Q: The target is protein E6, with this sequence: MLSSDINLRHTGHWLLMALPQSLRALQEYLGLENLSDLLCTCMYCGRYLSYADKVLFDHSGLKIFWQDGAFFGSCYCCVRATARVEFMSFFDRVVTVQQAERREGVPFTQIKVRCLGCLRELNHVEKCDVICSDSDCFIVRGSIRTVCVVCRIGL

The starting minibinder is: MREERKKRAIRELREEIEYFRRRGSGRFWERIKEFADDENEEALEKLLEIYLSFLDYFLGRPDERQ

Backbone model:
């Protein structure tokens, strides 16, 4: 499925493009004054997300799970548990920033890099810090991961 | 994989499944409850595949891989 229109394009595909993908955007779409008023359950455990869960979900750059008109997120505990299971099951090898760039064919700041421990997507400044500190990166299920400052200090 | 890492991963997955069983809710539990107690390798691989397919969706992958 390419575009949702005549020629159809790419996937971020029409169903994802038509629906809010962050909890803040969903809040606005529903006309809710406060994020606390948004009732969202965790796809994994079924609990309602706390305010902190909602903020962390969006901060991590995770996308709302839409199914049959219903929406779901993930609480922070389940995100971290899932990251741990993924790492234990699919960790491949450690790579340097330079090796990651060669693998992806683009500069490191253009690579989508998530934290190994919490899956939060690193921003540009954080990627620059990884470069300057020559921190280790990890290949997990074909993706480049690194350890964010919060997870590094032992959260 | 036959190594100790595979045994550890299986133990961690089963601990997470037990947590979800006690909750008795959530779309993941609904998807797996009929074979959550199976101990054969094929069932465990399927559990892991389902577990990660929800993660792929949250990560914004275009297709959910079969």
């Amino acid at each position: 499925m390419l575009s949702s229109d005549i020629n159809l394009r790419h996937t971020g595909h029409w169903l994802l493009m038509a629906l809010p993908q962050s909890l803040r955007a969903l809040q606005e779409y529903l006309g809710l004054e406060n994020l606390s008023d948004l009732l969202c359950t965790c796809m994994y455990c079924g609990r309602y997300l706390s305010y902190a869960d909602k903020v962390l979900f969006d901060h991590s750059g995770l996308k709302i799970f839409w199914q049959d008109g219903a929406f779901f997120g993930s609480c922070y505990c389940c995100v971290r548990a899932t990251a741990r299971v993924e790492f234990m099951s699919f960790f491949d090898r450690v790579v340097t920033v330079q090796q990651a760039e060669r693998r992806e064919g683009v500069p490191f700041t253009q690579i989508k890099v998530r934290c190994l421990g919490c899956l939060r997507e690193l921003n540009h400044v954080e990627k620059c810090d990884v470069i300057c500190s020559d921190s280790d990166c990890f290949i997990v299920r074909g993706s480049i991961r690194t350890v964010c400052v919060v997870c590094r200090i032992g959260l | 994989m036959r190594e100790e890492r595979k045994k550890r991963a299986i133990r961690e997955l089963r601990e997470e499944i037990e947590y979800f069983r006690r909750r008795g809710s959530g779309r993941f539990w609904e998807r797996i409850k009929e074979f959550a107690d199976d101990e054969n390798e094929e069932a465990l691989e399927k559990l892991l595949e389902i577990y990660l397919s929800f993660l792929d969706y949250f990560l914004g992958r275009p297709d959910e891989r079969q």

A: All structures here are computed rather than measured, as is every verdict on whether a substitution helps, harms or preserves binding.

Q: Is I32V in the binder an upgrade over the starting sequence?

A: Yes, it's a predicted upgrade, and this mutant becomes the parent sequence, the one that further substitutions build on. Neither isoleucine nor the smaller valine keeps a steady target contact from this spot in helix 2. Binder Y19 gains a hydrogen bond to target R47, but no direct contact explains the improvement.

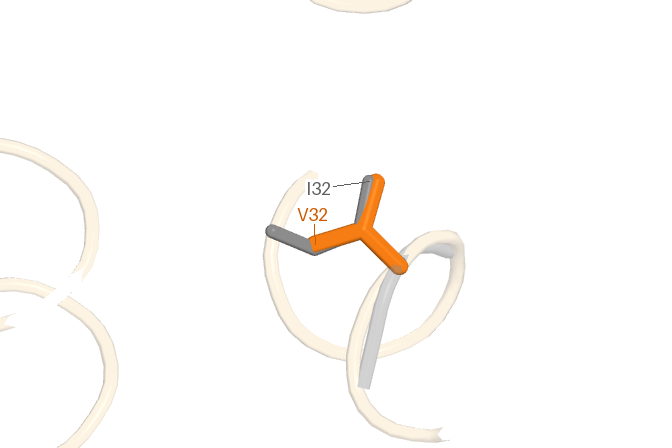
I32V is shown with the old side chain gray and the new one orange; target residues, blue in close-ups, are too distant to appear here. In every panel, a dashed line is a polar contact in that particular model; some don't hold up in repeat predictions, and the text doesn't count them.

Q: Is R23E+Y57L a favourable change for binding?

A: No, it's predicted to be very unfavourable, so the parent sequence stays. In helix 1, binder R23 hydrogen-bonds to the backbone of target C45. Glutamate trades that for a salt bridge with target R47, and binder S25 loses its own bond to the same backbone. In helix 3, leucine at 57 rests against target F65, as tyrosine does. The lost hydrogen bonds may outweigh the new charge pair, though either substitution could be responsible.

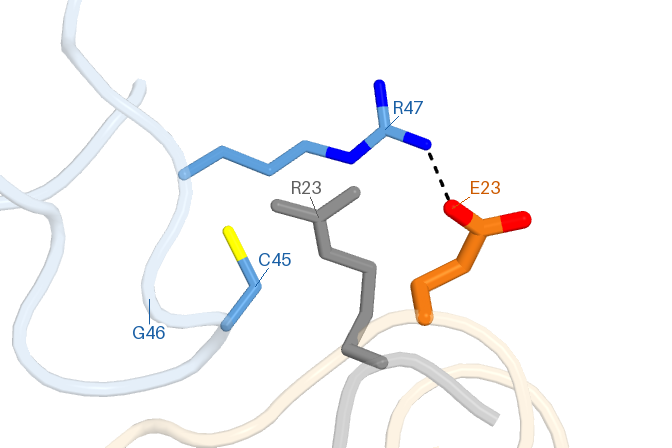
R23E is shown beside target C45, G46 and R47.

Q: Would L55K+L59V make a stronger or a weaker candidate?

A: Much weaker, the prediction suggests, and it is dropped. Binder L55, in helix 3, lies against target T82, E86 and L119. Lysine keeps those contacts and forms a salt bridge with E86, but brings its positive charge near target R141 and R145. Valine at 59 still meets target R114 and adds a backbone hydrogen bond. Repulsion and the cost of partly burying a charge are plausible causes.

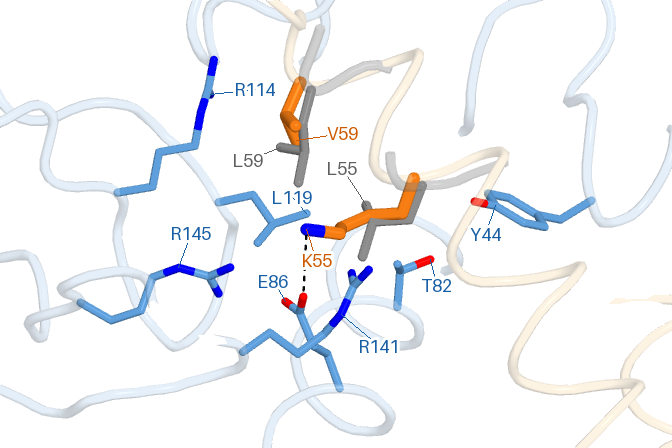
L55K+L59V is shown among target Y44, T82, E86, R114, L119, R141 and R145.

Q: Does F28D+F54L upgrade the parent sequence?

A: No, it's a large computed downgrade. Binder F28 in helix 2 and F54 in helix 3 both press against target Y44, with F54 also reaching target M43 and F65. The mutant cannot be placed reliably on the target, so its contacts are unknown. Swapping these rings for a charge and a smaller side chain probably disrupts a hydrophobic cluster.

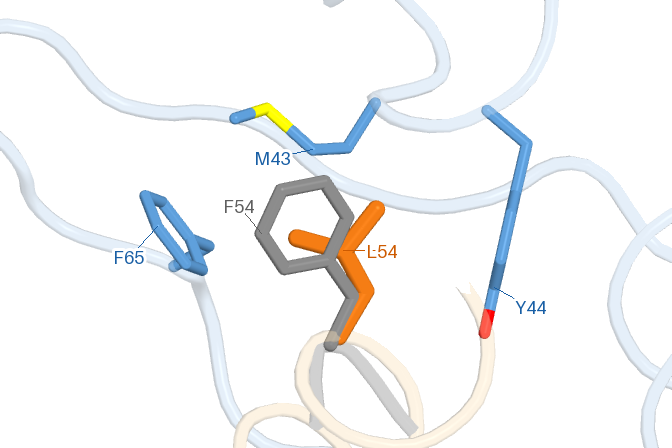
F54L is shown with target M43, Y44 and F65.

Q: Could you say whether A9F is favourable?

A: It's strongly unfavourable in the model. Binder A9, in helix 1, sits against target M88 and S89. Phenylalanine also reaches target V85, but binder R23 loses its hydrogen bond to target C45. A bulky ring in this close-fitting spot may shift the helix, costing more than the extra contact provides.

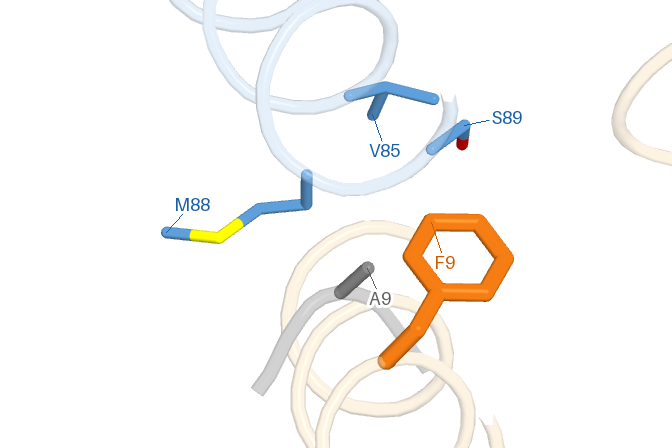
A9F is shown next to target V85, M88 and S89.

Q: Is the F58Q mutant a stronger or a weaker candidate?

A: Far weaker, by prediction. Binder F58, in helix 3, nestles among target M43, Y44, F57, L62, F65, G73 and S74. Glutamine adds hydrogen bonds to target S74 and the K63 backbone, but of that packing retains only M43. Binder Y19 and R23 also lose contacts around target C45 and R47. Polar bonds apparently cannot replace a ring that fills this largely hydrophobic pocket.

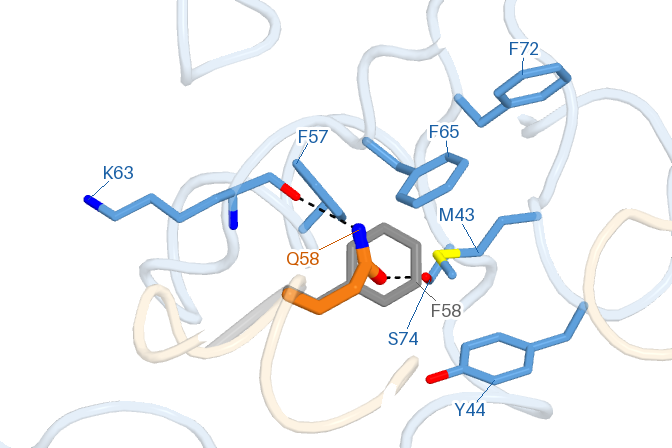
F58Q is shown amid target M43, Y44, F57, K63, F65, F72 and S74.

Q: Is E12K+L59P an upgrade for binding?

A: No, it's modelled as a severe downgrade. In the parent sequence, E12 in helix 1 forms a salt bridge with target R84, and binder L59 leans on target R114. No dependable bound arrangement emerges for the mutant. Lysine could repel the target's R84 and proline could distort the end of helix 3, but their effects can't be separated.

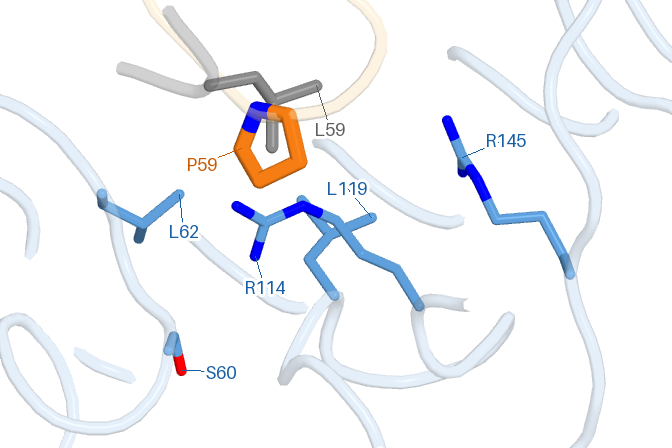
L59P is shown near target S60, L62, R114, L119 and R145.

Q: Does A9D+R61N favour binding?

A: No, it's expected to be highly unfavourable. Aspartate at 9 only grazes target M88 and gives up target S89. Binder R61, in the loop after helix 3, has a salt bridge to target E86 and a hydrogen bond to target S143, despite lying near target R141 and R145. Asparagine holds no lasting contact there. Losses at either site could account for the result.

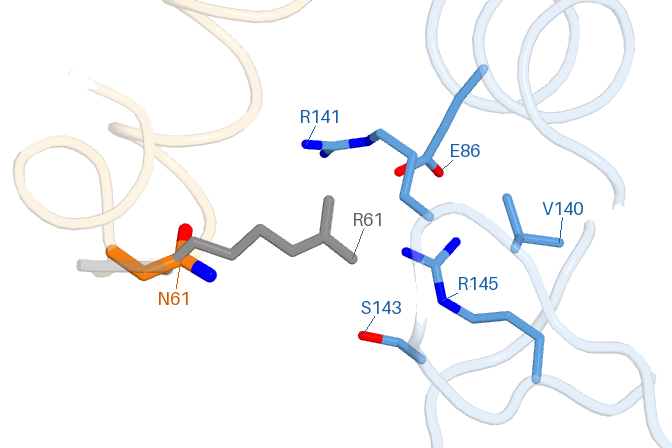
R61N is shown with target E86, V140, R141, S143 and R145.

Q: Would E12Y+R23Q be stronger or weaker?

A: Neither; it's predicted to be equivalent, so the parent sequence still carries only I32V. Tyrosine at 12 exchanges the salt bridge for packing along target A81, R84, V85 and M88. Glutamine at 23 hydrogen-bonds to target R47 instead of the C45 backbone, while binder Y19 and S25 lose their hydrogen bonds in that region. Gains and losses seem to cancel.

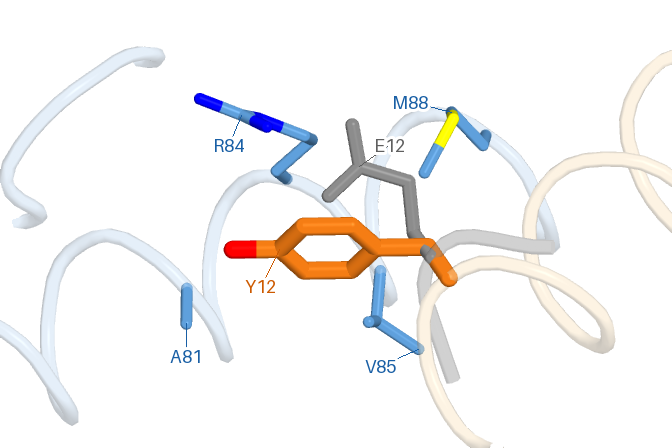
E12Y is shown alongside target A81, R84, V85 and M88.

Q: Is R5M+E16F an upgrade over the parent sequence?

A: No, it computes as a sideways move and isn't kept. Both positions are in helix 1. Methionine at 5 contacts target F90, where arginine contacts F91. Phenylalanine at 16 extends glutamate's contact with target A81 to Y44, T82 and V85. However, binder A9 loses target M88, and binder Y19 and R23 lose contacts with target C45, which may offset the added packing.

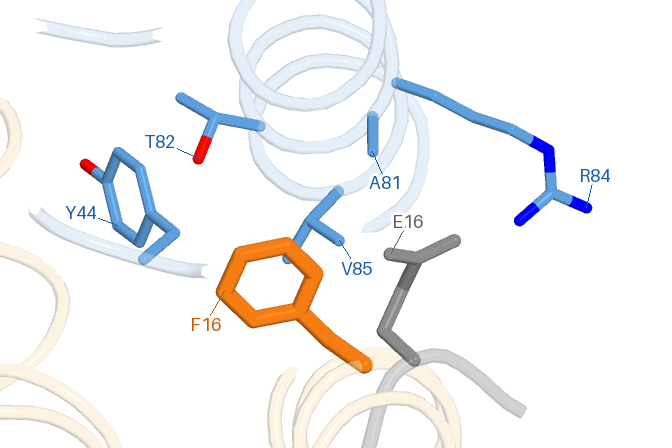
E16F is shown with target Y44, A81, T82, R84 and V85.

Q: Is L48F+L52A a favourable change?

A: No, the prediction is unfavourable. Both helix 3 leucines touch target F90. Phenylalanine at 48 adds target V85 and S89, while alanine at 52 loses target E86 and picks up R141. Binder Y19 and R23 lose their hydrogen bonds to target R47 and C45. Redistributing bulk along this helix may seat the binder less well against that target loop.

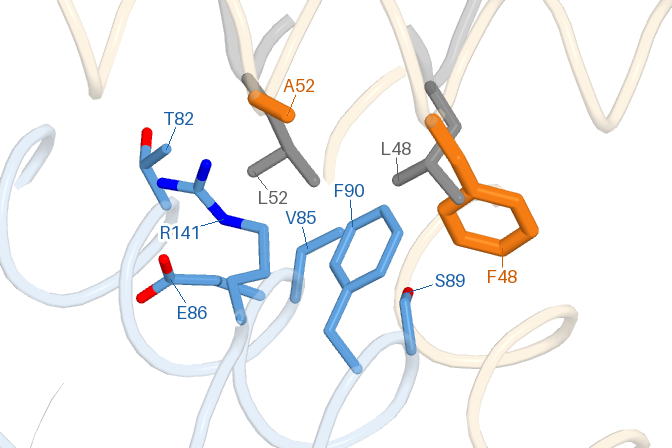
L48F+L52A is shown beside target T82, V85, E86, S89, F90 and R141.

Q: Would R23A+R27P give a stronger or a weaker candidate?

A: Weaker, according to the model. Alanine at 23 still touches target R47, but the hydrogen bonds from binder positions 23 and 25 to target C45 disappear. In helix 2, proline at 27 keeps arginine's contacts with target M43 and F72 and adds F65, yet loses the backbone hydrogen bond with M43. Proline has no amide hydrogen to donate, which may contribute to the decline.

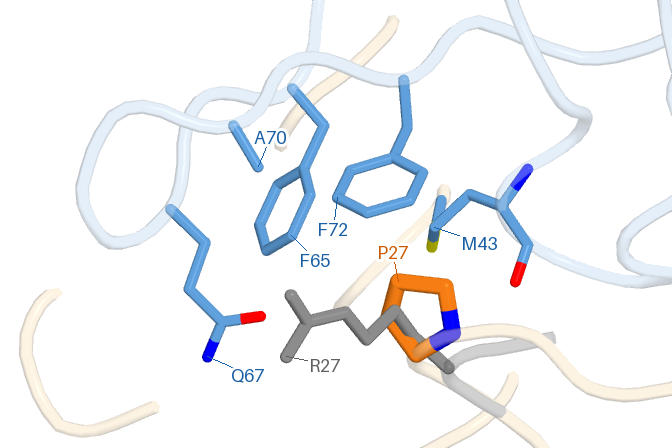
R27P is shown near target M43, F65, Q67, A70 and F72.

Q: Is F58D an upgrade?

A: No, it's a steep predicted downgrade. The ring that fills the pocket around target M43, Y44 and F65 is gone, and the mutant has no trustworthy placement. Aspartate is short, charged and costly to remove from water. Together with F58Q, this suggests that the pocket needs a large nonpolar side chain.

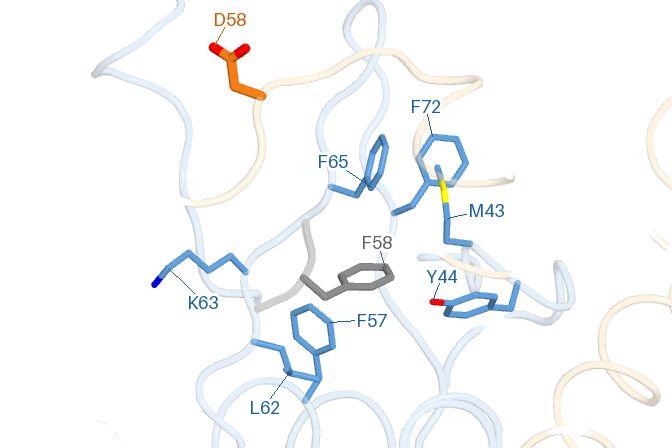
F58D is laid onto the parent sequence's pose, with target M43, Y44, F57, L62, K63, F65 and F72.

Q: Could you say whether M1A+E16R favours binding?

A: Yes, it's computed to be favourable, and both substitutions join I32V in the parent sequence. Position 1, at the binder's tip, has no stable target contact either way. Arginine at 16 touches target A81, as glutamate does. Binder Y19 loses its hydrogen bond to target R47, and binder F20 loses contact with target C78. These contacts don't explain the gain, and neither substitution can be credited alone.

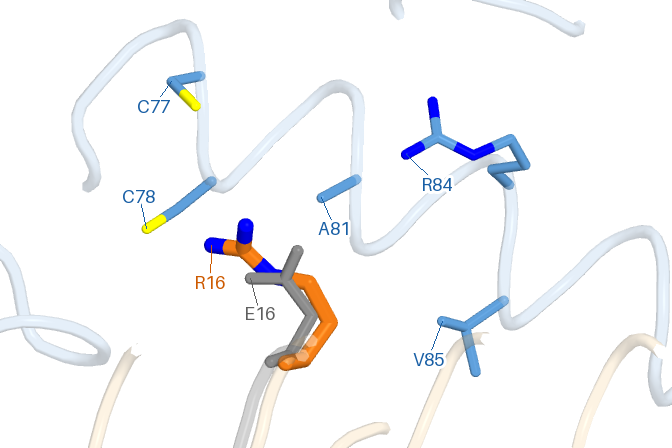
E16R is shown with target C77, C78, A81, R84 and V85.

Q: Is F20E+F28L stronger or weaker than this new parent sequence?

A: Much weaker, as modelled. Binder F20, in helix 1, covers target Y44 and C45, whereas glutamate reaches only C45. Leucine at 28 preserves both the backbone bond with target M43 and the contact with Y44. Binder R16, Y19 and S25 also lose contacts. A charge probably suits this nonpolar patch poorly, though losing the ring at 28 may matter too.

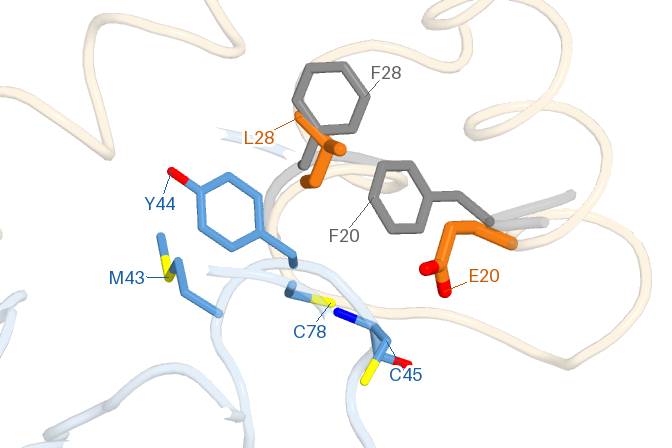
F20E+F28L is shown next to target M43, Y44, C45 and C78.

Q: Does Y51F+F58Q amount to an upgrade?

A: No, a major downgrade is predicted. In helix 3, phenylalanine at 51 still lies against target Y44, T82 and V85, but lacks the hydroxyl for bonding to T82 and also loses the backbone bond to Y44. Glutamine at 58 again gives up most of the pocket. Since F58Q alone is very damaging in an earlier parent sequence, the cost of Y51F is unclear.

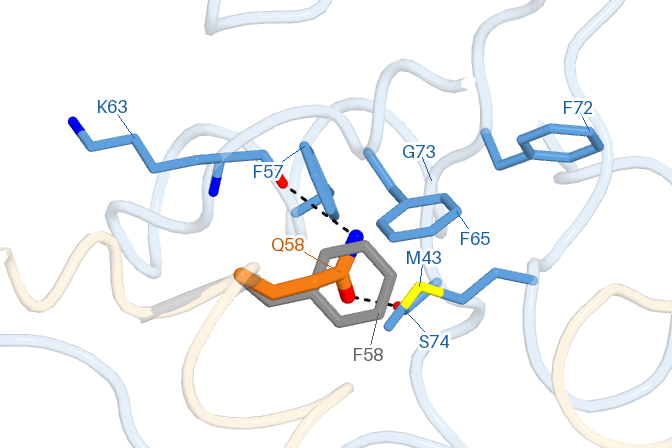
F58Q is shown among target M43, F57, K63, F65, F72, G73 and S74.

Q: Is A9I+F20E favourable for binding?

A: No, it's very unfavourable in the prediction. Isoleucine at 9 retains alanine's contacts with target M88 and S89, but glutamate at 20 merely brushes target Y44, C45 and C78. Binder Y51 loses its hydrogen bond to target T82, while binder R5 gains one to the target's M88 backbone. Both F20E mutants fare badly, which points toward the missing ring, although extra bulk at 9 could share the blame.

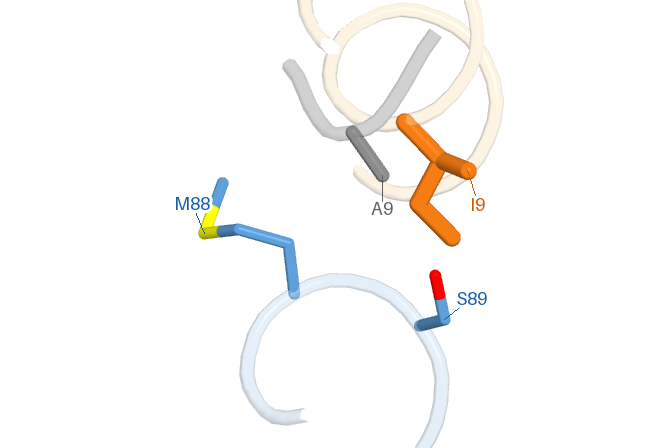
A9I is shown beside target M88 and S89.

Q: Would L52M+Y57V be a stronger or a weaker candidate?

A: Stronger, the model suggests, and both substitutions enter the parent sequence. Methionine at 52 keeps leucine's contacts with target E86 and F90 and also reaches R141. Valine at 57 stays against target F65 but lacks tyrosine's hydrogen bond to the target's W66 backbone. Elsewhere, binder R23 gains packing with target C45, while binder R5, F20 and Y51 shed contacts. The longer, flexible methionine may fit better, but neither substitution appears alone.

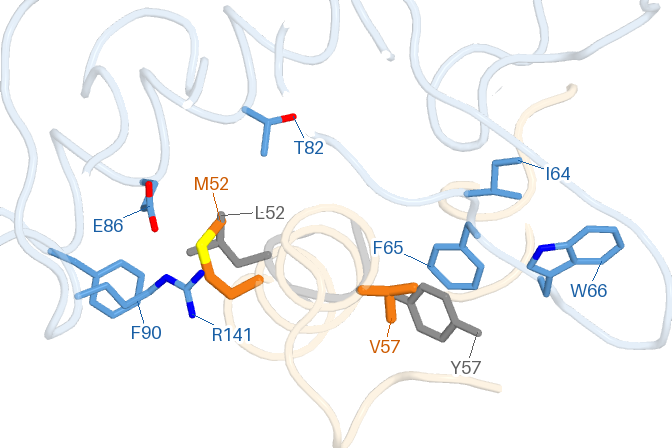
L52M+Y57V is shown with target I64, F65, W66, T82, E86, F90 and R141.

Q: Is R23A by itself an upgrade?

A: No, it's a predicted sideways move, so arginine stays. Alanine still touches target C45, giving up the hydrogen bond there but also removing a positive charge near target R47, which binder Y19 now hydrogen-bonds. Arginine therefore seems dispensable. That casts suspicion on the proline in R23A+R27P, although the parent sequences differ.

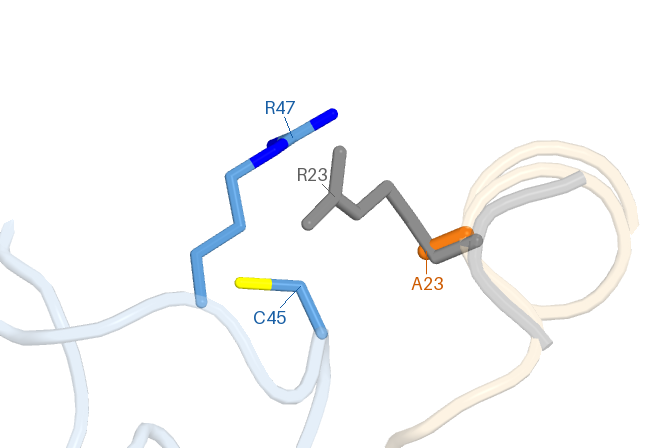
R23A is shown near target C45 and R47.

Q: Which sequence comes out best overall?

A: The one carrying M1A+E16R+I32V+L52M+Y57V. It is predicted to bind far better than the start, with a confidently modelled interface.

Its sequence is: AREERKKRAIRELRERIEYFRRRGSGRFWERVKEFADDENEEALEKLLEIYMSFLDVFLGRPDERQ

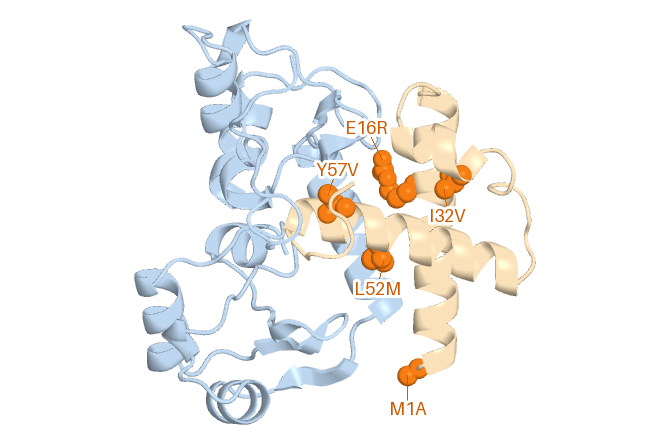
The whole final complex is shown with the target pale blue, the binder pale orange and the side chains that differ from the start as orange spheres.

Q: What does this target want from a binder?

A: The predictions favour an aromatic cluster around target M43, Y44 and F65. The clearest requirement is binder F58 in its pocket. Binder F20, F28, Y51 and F54 also surround the target's Y44, though the evidence for them comes from paired substitutions. Backbone hydrogen bonds from binder positions 27 and 28 to target M43, and from 58 to target K63, accompany that packing.

Around this core, the predictions favour a small residue at binder position 9, leucines at 48, 55 and 59, and methionine at 52 together with valine at 57. The best design also keeps binder E12 paired with target R84, binder D56 with target R141, and binder R61 with target S143. Binder positions 12, 16 and 23 accept some variety, and positions without direct contact, such as 32, can still matter.

The models argue against polar or charged replacements in the aromatic cluster and a bulky ring at 9. Less certainly, they disfavour lysine at 55, near the target's arginines, and proline at 27 or 59. A new salt bridge or hydrogen bond is not expected to help much if it costs the binder its hydrophobic fit.